Side-chain swaps in a nanobody against a DUF86 protein

Our target is a DUF86 domain-containing protein from a Flavobacteriales bacterium.

Target sequence: MSEVRSDRVLIEHILEAIDQVLHYTKGMDLRAFLDNRLVQDGVIRNFMVMGEATKRISSEVRSAYPNVEWKKIAGMRDKLVHDYLGIDKHAVWLTVERVLPDARKRLEEIKDQLD

Starting nanobody, numbered sequentially rather than by an antibody scheme: QVQLQESGGGLVQAGGSLRLSCAASGSIFNIAFMGWYRQAPGKEREFVAAIVNGKTPDYADSVKGRFTISRDNAKNTVYLQMNSLKPEDTAVYYCAVIVIDGFSDTYWGQGTQVTVSS

Folding the sequences together gives this model.
Amino acid sequence: MSEVRSDRVLIEHILEAIDQVLHYTKGMDLRAFLDNRLVQDGVIRNFMVMGEATKRISSEVRSAYPNVEWKKIAGMRDKLVHDYLGIDKHAVWLTVERVLPDARKRLEEIKDQLD
Amino acid sequence: QVQLQESGGGLVQAGGSLRLSCAASGSIFNIAFMGWYRQAPGKEREFVAAIVNGKTPDYADSVKGRFTISRDNAKNTVYLQMNSLKPEDTAVYYCAVIVIDGFSDTYWGQGTQVTVSS
Repeated sequence: MSEVRSDRVLIEHILEAIDQVLHYTKGMDLRAFLDNRLVQDGVIRNFMVMGEATKRISSEVRSAYPNVEWKKIAGMRDKLVHDYLGIDKHAVWLTVERVLPDARKRLEEIKDQLD
Repeated sequence: QVQLQESGGGLVQAGGSLRLSCAASGSIFNIAFMGWYRQAPGKEREFVAAIVNGKTPDYADSVKGRFTISRDNAKNTVYLQMNSLKPEDTAVYYCAVIVIDGFSDTYWGQGTQVTVSS
């Protein structure tokens, strides 16, 4: 079977990382985020956690829930957010602001269905 | 997929003006960000100006009051009006677009050279 034994456990790890990001950025706007290196680094670390866990999700779950952008989430690990690769802090913030709340909701529903 | 077409760069004397354009095409229905970055030789790419949907335009401190960003939604084109140009503004200017479609994707133009002579 899979190394983690359960896609459910991997999804729990992804959800924990999302919750940490949402906690770190609570009450911030874009300008506050751009001025806070510590929060930026915390968000980036959690993006890497999400990407690594997502790479381990089975093809069965990925095929059953195609409305989740599994490949894009998995690719978070391969991106550096610091300037060497051109990763833009605006893109990180837009992911937090405009992607993660919906992603969290969808992943929570999937987790509940895998029980 | 998003394709970006940049134009408007060139050689200009200090104090002059240029207007850059960047037209986006392809899968452009959910563009959340259109903006400009620049990179001088041997330096890191730096933010210049951007329009984020639902927010007022944002500018780097070094260009405030001199540069104006605007967007034509019917053409999916962003413009950068650069006035009172200085030699320090010399760089390759890159258009950037961020699309939200279930996730965020960043697309970059190929760049246009702006050279400001003293």

Every structure and every change in binding here is computed, not measured.

1. According to the prediction, I100P makes the binder worse at holding the target. In CDR3, Ile100 packs against the target's Val99, whereas proline leans on the target's Arg98. Contacts shift elsewhere too, and the binder's Tyr37 loses its hydrogen bond to the target's Asp88. Proline restricts the backbone, so it may be bending the loop unfavorably. The starting design remains our template, the best so far, on which each swap is made.

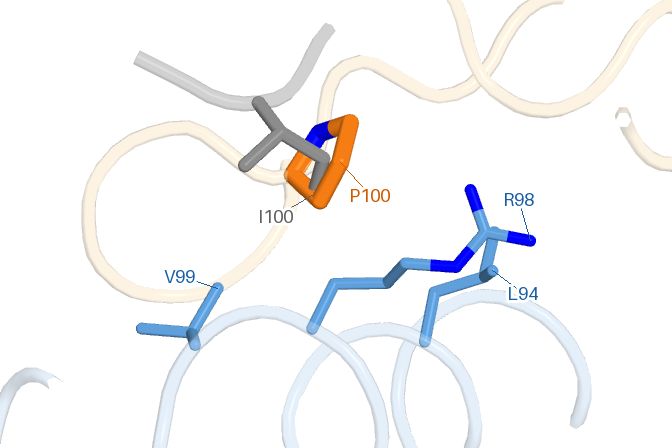
I100P near the target's Leu94, Arg98 and Val99, with the old side chain gray, the new one orange and target residues blue. Each close-up shows one of several predicted models, with close polar atoms joined by dashes; a bond that most other predictions lack is treated as absent in the text.

2. Here is the call for V52L: predicted binding is flat. Val52, in CDR2, only grazes the target's Leu94 and Arg98, and the longer leucine reaches the target's Leu30. That new hydrophobic contact brings no evident benefit, so we keep valine.

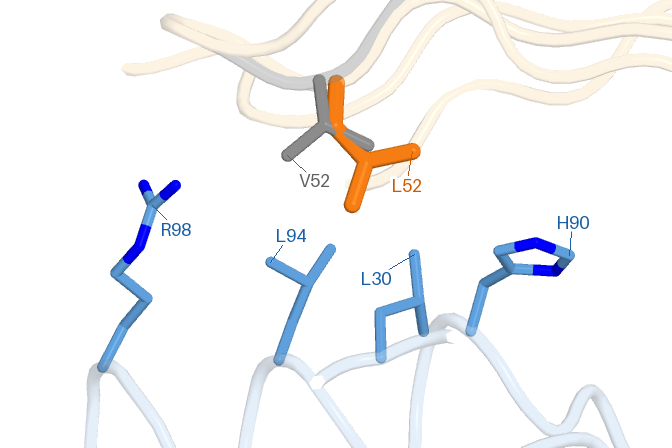
V52L with the target's Leu30, His90, Leu94 and Arg98.

3. Within the binder, the N53D change leaves predicted affinity about where it is. Asn53, in CDR2, has a backbone hydrogen bond to the target's Arg98, while aspartate forms a salt bridge with it. Pairing charges also means stripping water from them, which may cancel the reward. Asparagine stays.

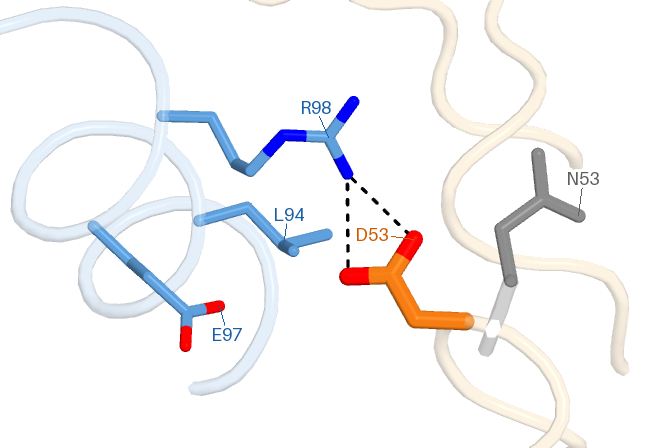
N53D beside the target's Leu94, Glu97 and Arg98.

4. The way I read the prediction, D58A is a loss for binding. Asp58, in CDR2, makes a salt bridge with the target's Arg31, and alanine makes no lasting contact. The binder's Lys64 also sits near that arginine, so the acid plausibly offsets some repulsion as well. We keep aspartate.

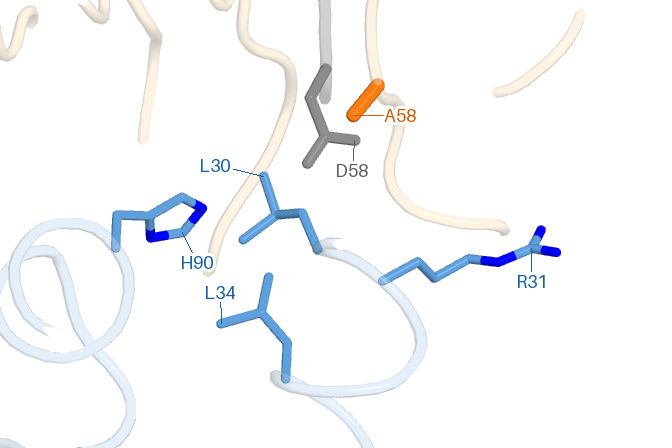
D58A with the target's Leu30, Arg31, Leu34 and His90.

5. With V52S, computed affinity for the target decreases. Serine gives up valine's light touch on the target's Leu94 and Arg98. Although new contacts appear elsewhere, the binder's Asn53 and Lys55 lose their links to the target's Arg98 and Glu97, respectively. Since leucine is tolerated here, I infer that a hydrophobic side chain helps position CDR2. The template is unchanged.

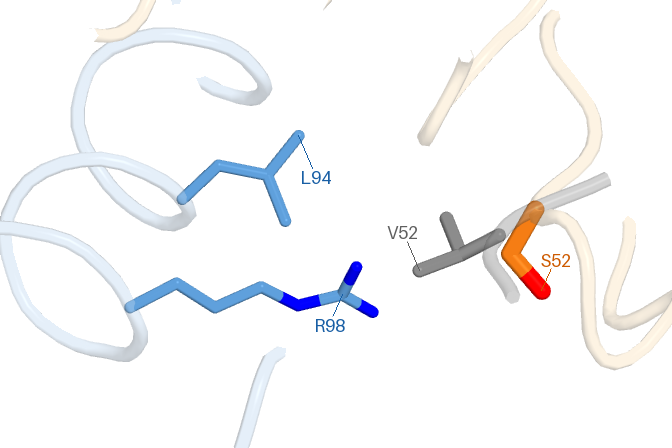
V52S near the target's Leu94 and Arg98.

6. If we make I98L, the template is predicted to remain the better binder. Ile98, in CDR3, rests on the target's His90, Ala91 and Leu94, and leucine retains only Ala91. These side chains are isomers, so the difference probably lies in shape: isoleucine branches right next to the backbone.

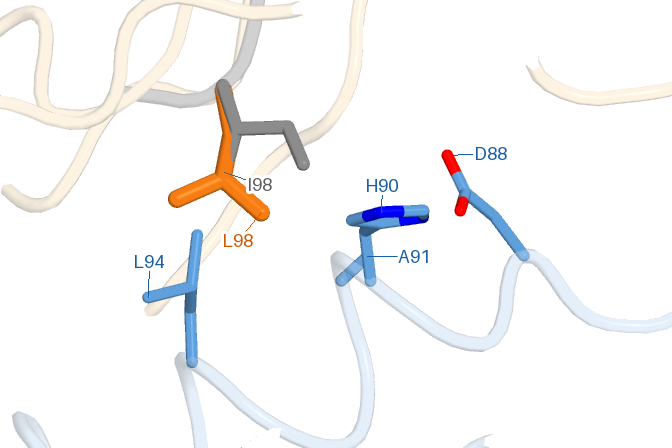
I98L among the target's Asp88, His90, Ala91 and Leu94.

7. According to the prediction, S104V makes the binder better at holding the target. Ser104, in CDR3, hydrogen-bonds to the target's Thr95, while valine packs against both Thr95 and Leu94. Other contacts rearrange, with the binder's Phe33 and Tyr37 now meeting the target's Ile87. Covering this largely nonpolar stretch of helix seems worth more than the hydrogen bond. Val104 joins the template.

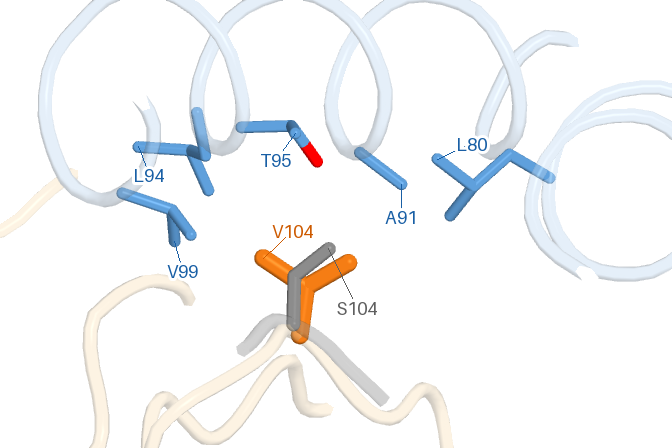
S104V with the target's Leu80, Ala91, Leu94, Thr95 and Val99.

8. Here is the call for V104N: predicted binding is sharply down. Asparagine replaces valine's packing with hydrogen bonds to the target's Thr95 and the backbone of its Ala91. Those look attractive, but they apparently cannot repay the cost of putting an amide in greasy surroundings. We keep valine.

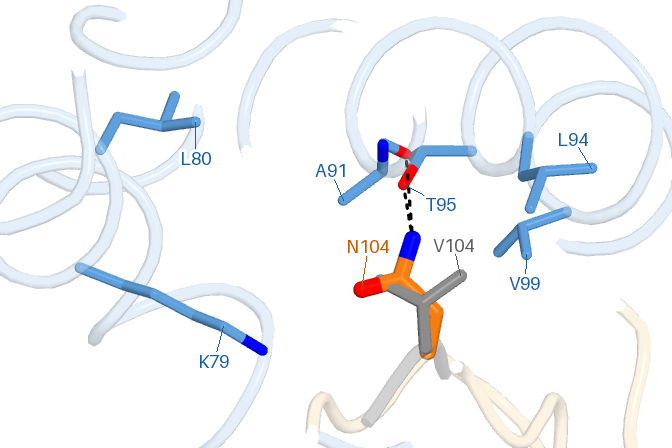
V104N with the target's Lys79, Leu80, Ala91, Leu94, Thr95 and Val99.

9. Within the binder, the F33L change makes little difference to computed affinity. Phe33, in CDR1, lies against the target's Ile87 and His90, and leucine lies against His90 and Leu94. One hydrophobic contact replaces another, suggesting that the aromatic ring is dispensable. The template still keeps phenylalanine.

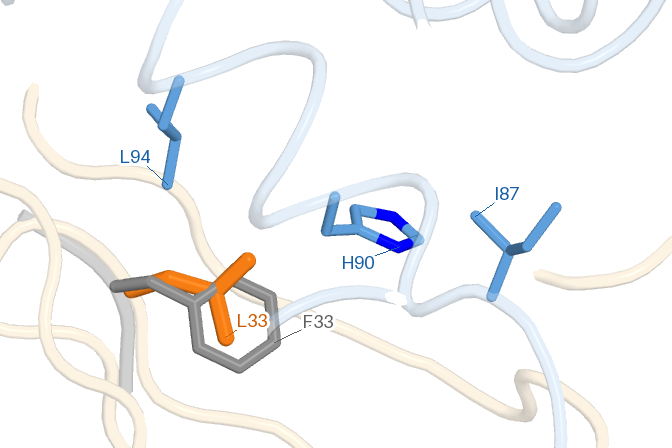
F33L beside the target's Ile87, His90 and Leu94.

10. As I see the model, F103Y is a loss for binding. Phe103, in CDR3, nestles against the target's Glu69, Lys72, Ile73 and Met76, and tyrosine holds only Lys72 and Met76. The binder's Arg45 and Trp108 also let go of the target's Leu85. The added hydroxyl probably keeps the ring from seating as well, and phenylalanine stays.

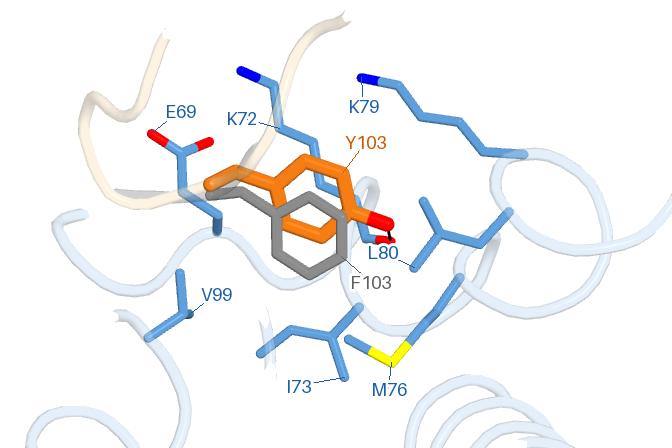
F103Y among target residues including Glu69, Lys72, Ile73 and Met76.

11. With V104R, affinity for the target is expected to fall steeply. Arginine hydrogen-bonds to the target's Thr95 and packs on its Leu80 and Ala91, but it loses valine's contact with the target's Leu94 and brings a positive charge near the target's Lys79. Bulk and repulsion are both likely costs. Valine remains in the template.

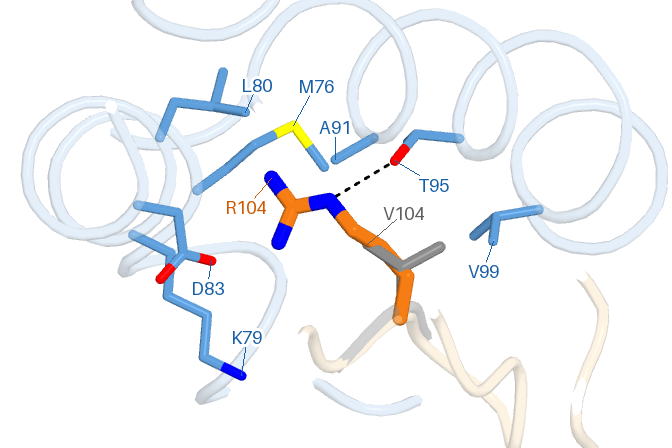
V104R among target residues including Lys79, Leu80, Ala91 and Thr95.

12. If we make P57K, the template is predicted to be outperformed. Neither proline nor lysine at this CDR2 position holds a steady contact with the target, so direct contacts do not explain it. Nearby, the binder's Val52 now packs on the target's Leu30, and its Asn53 trades a backbone hydrogen bond for new bonds to the target's Glu97 and Arg98. Removing proline may let the loop settle differently. We carry Lys57 forward.

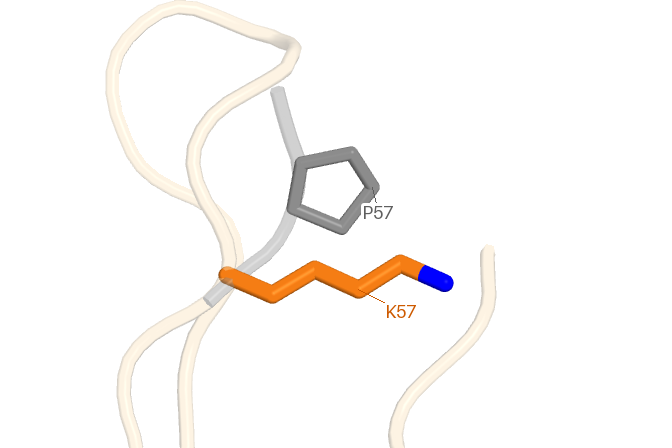
P57K, with no target residue close enough to be drawn.

13. According to the prediction, D101N makes the binder no better or worse at holding the target. Both side chains at this CDR3 position merely brush the target's Glu69. Removing a negative charge could ease repulsion, but the encounter is probably too glancing to matter. Aspartate stays.

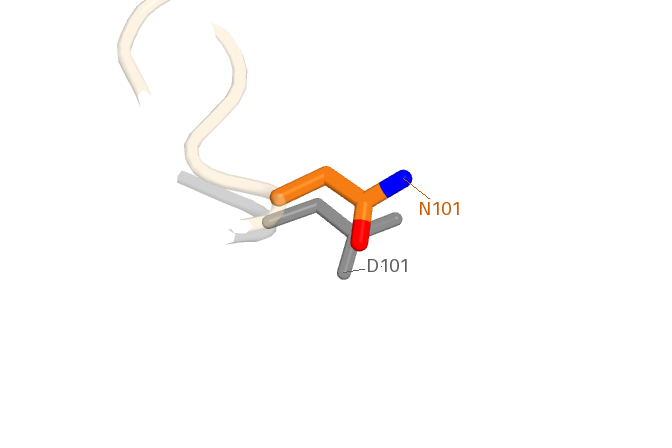
D101N, with no target residue near enough to appear.

14. Here is the call for T106R: predicted binding is up. Thr106, in CDR3, scarcely reaches Asp88 in a target loop, whereas arginine forms a salt bridge with it. The binder's Tyr37 also gains packing on the target's Leu85. A long, positive side chain seems well suited to spanning the gap to that acid, and Arg106 enters the template.

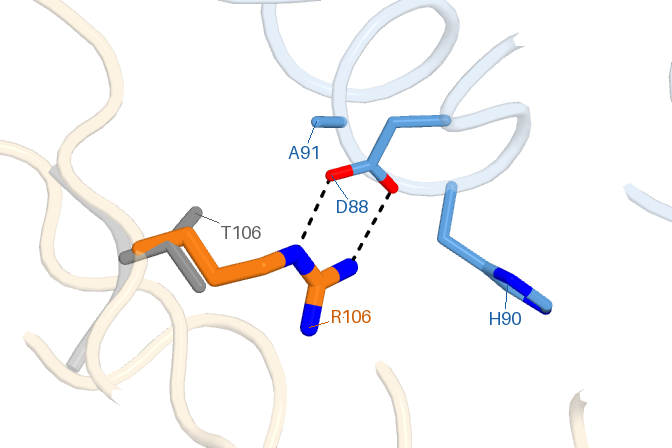
T106R with the target's Asp88, His90 and Ala91.

15. Within the binder, the I100V change does not appreciably alter modelled affinity. In the current template Ile100 packs on the target's Arg98, and valine does the same, with some reshuffling of contacts elsewhere. Unlike proline, valine preserves the branched shape and an ordinary backbone, which may be all this position needs. We keep isoleucine.

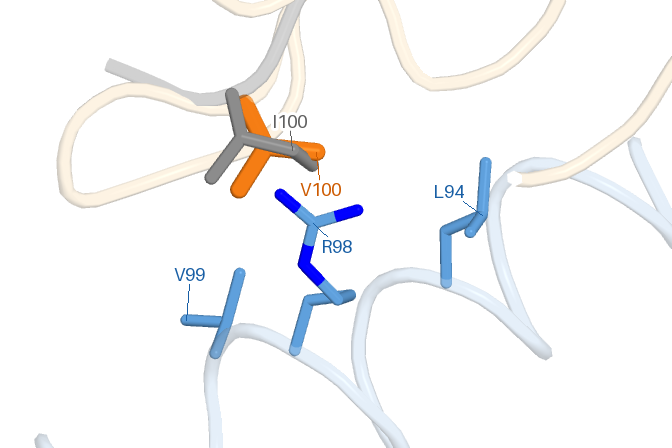
I100V near the target's Leu94, Arg98 and Val99.

16. To my eye, the prediction makes I98T a loss for binding. Ile98 here packs against the target's Ala91 and Leu94, and threonine retains only Leu94. Threonine branches like isoleucine but is smaller and polar. Taken with leucine's result, this suggests that both shape and hydrophobic bulk matter, and isoleucine stays.

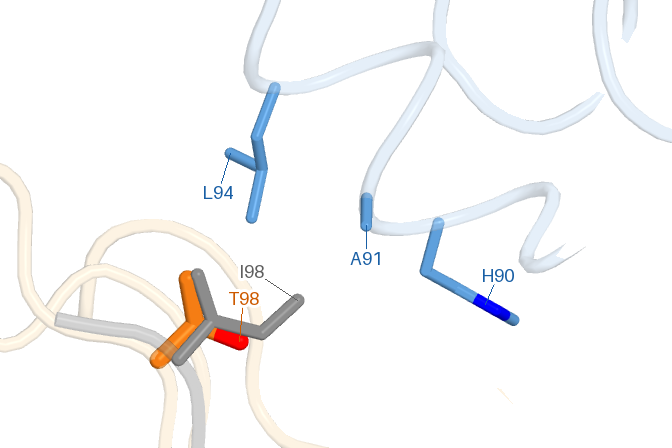
I98T beside the target's His90, Ala91 and Leu94.

The best design overall carries S104V, P57K and T106R. It is predicted to bind far better than the starting nanobody, with a confidently modelled interface.

Final sequence: QVQLQESGGGLVQAGGSLRLSCAASGSIFNIAFMGWYRQAPGKEREFVAAIVNGKTKDYADSVKGRFTISRDNAKNTVYLQMNSLKPEDTAVYYCAVIVIDGFVDRYWGQGTQVTVSS

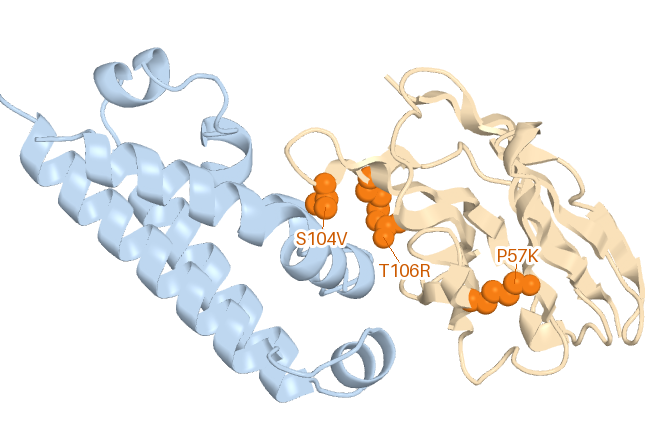
The final complex, with the target pale blue, the binder pale orange and the side chains that differ from the start as orange spheres.

So what does this target want? The predictions favor closely fitted hydrophobic side chains from CDR3. The binder's Ile98 and Val104 cover the target's helix at Ala91, Leu94 and Thr95, while its Phe103 sits against the target's Lys72, Met76 and neighboring residues.

Around that core, they favor complementary charges: the binder's Arg106 for the target's Asp88, and its Asp58, which initially pairs with the target's Arg31 and finally hydrogen-bonds to its His90. The binder's Asp105 also pairs with the target's Lys72 and Lys79, though no trial tests it. Lysine is preferred to proline at binder position 57, apparently indirectly. Binder positions 33, 52 and 100 accept similar hydrophobic residues, and 53 and 101 accept either asparagine or aspartate.

In the binder, the predictions argue against asparagine or arginine at 104, leucine or threonine at 98, tyrosine at 103, proline at 100, serine at 52 and alanine at 58. Above all, they discourage trading well-fitted packing in the core for hydrogen bonds.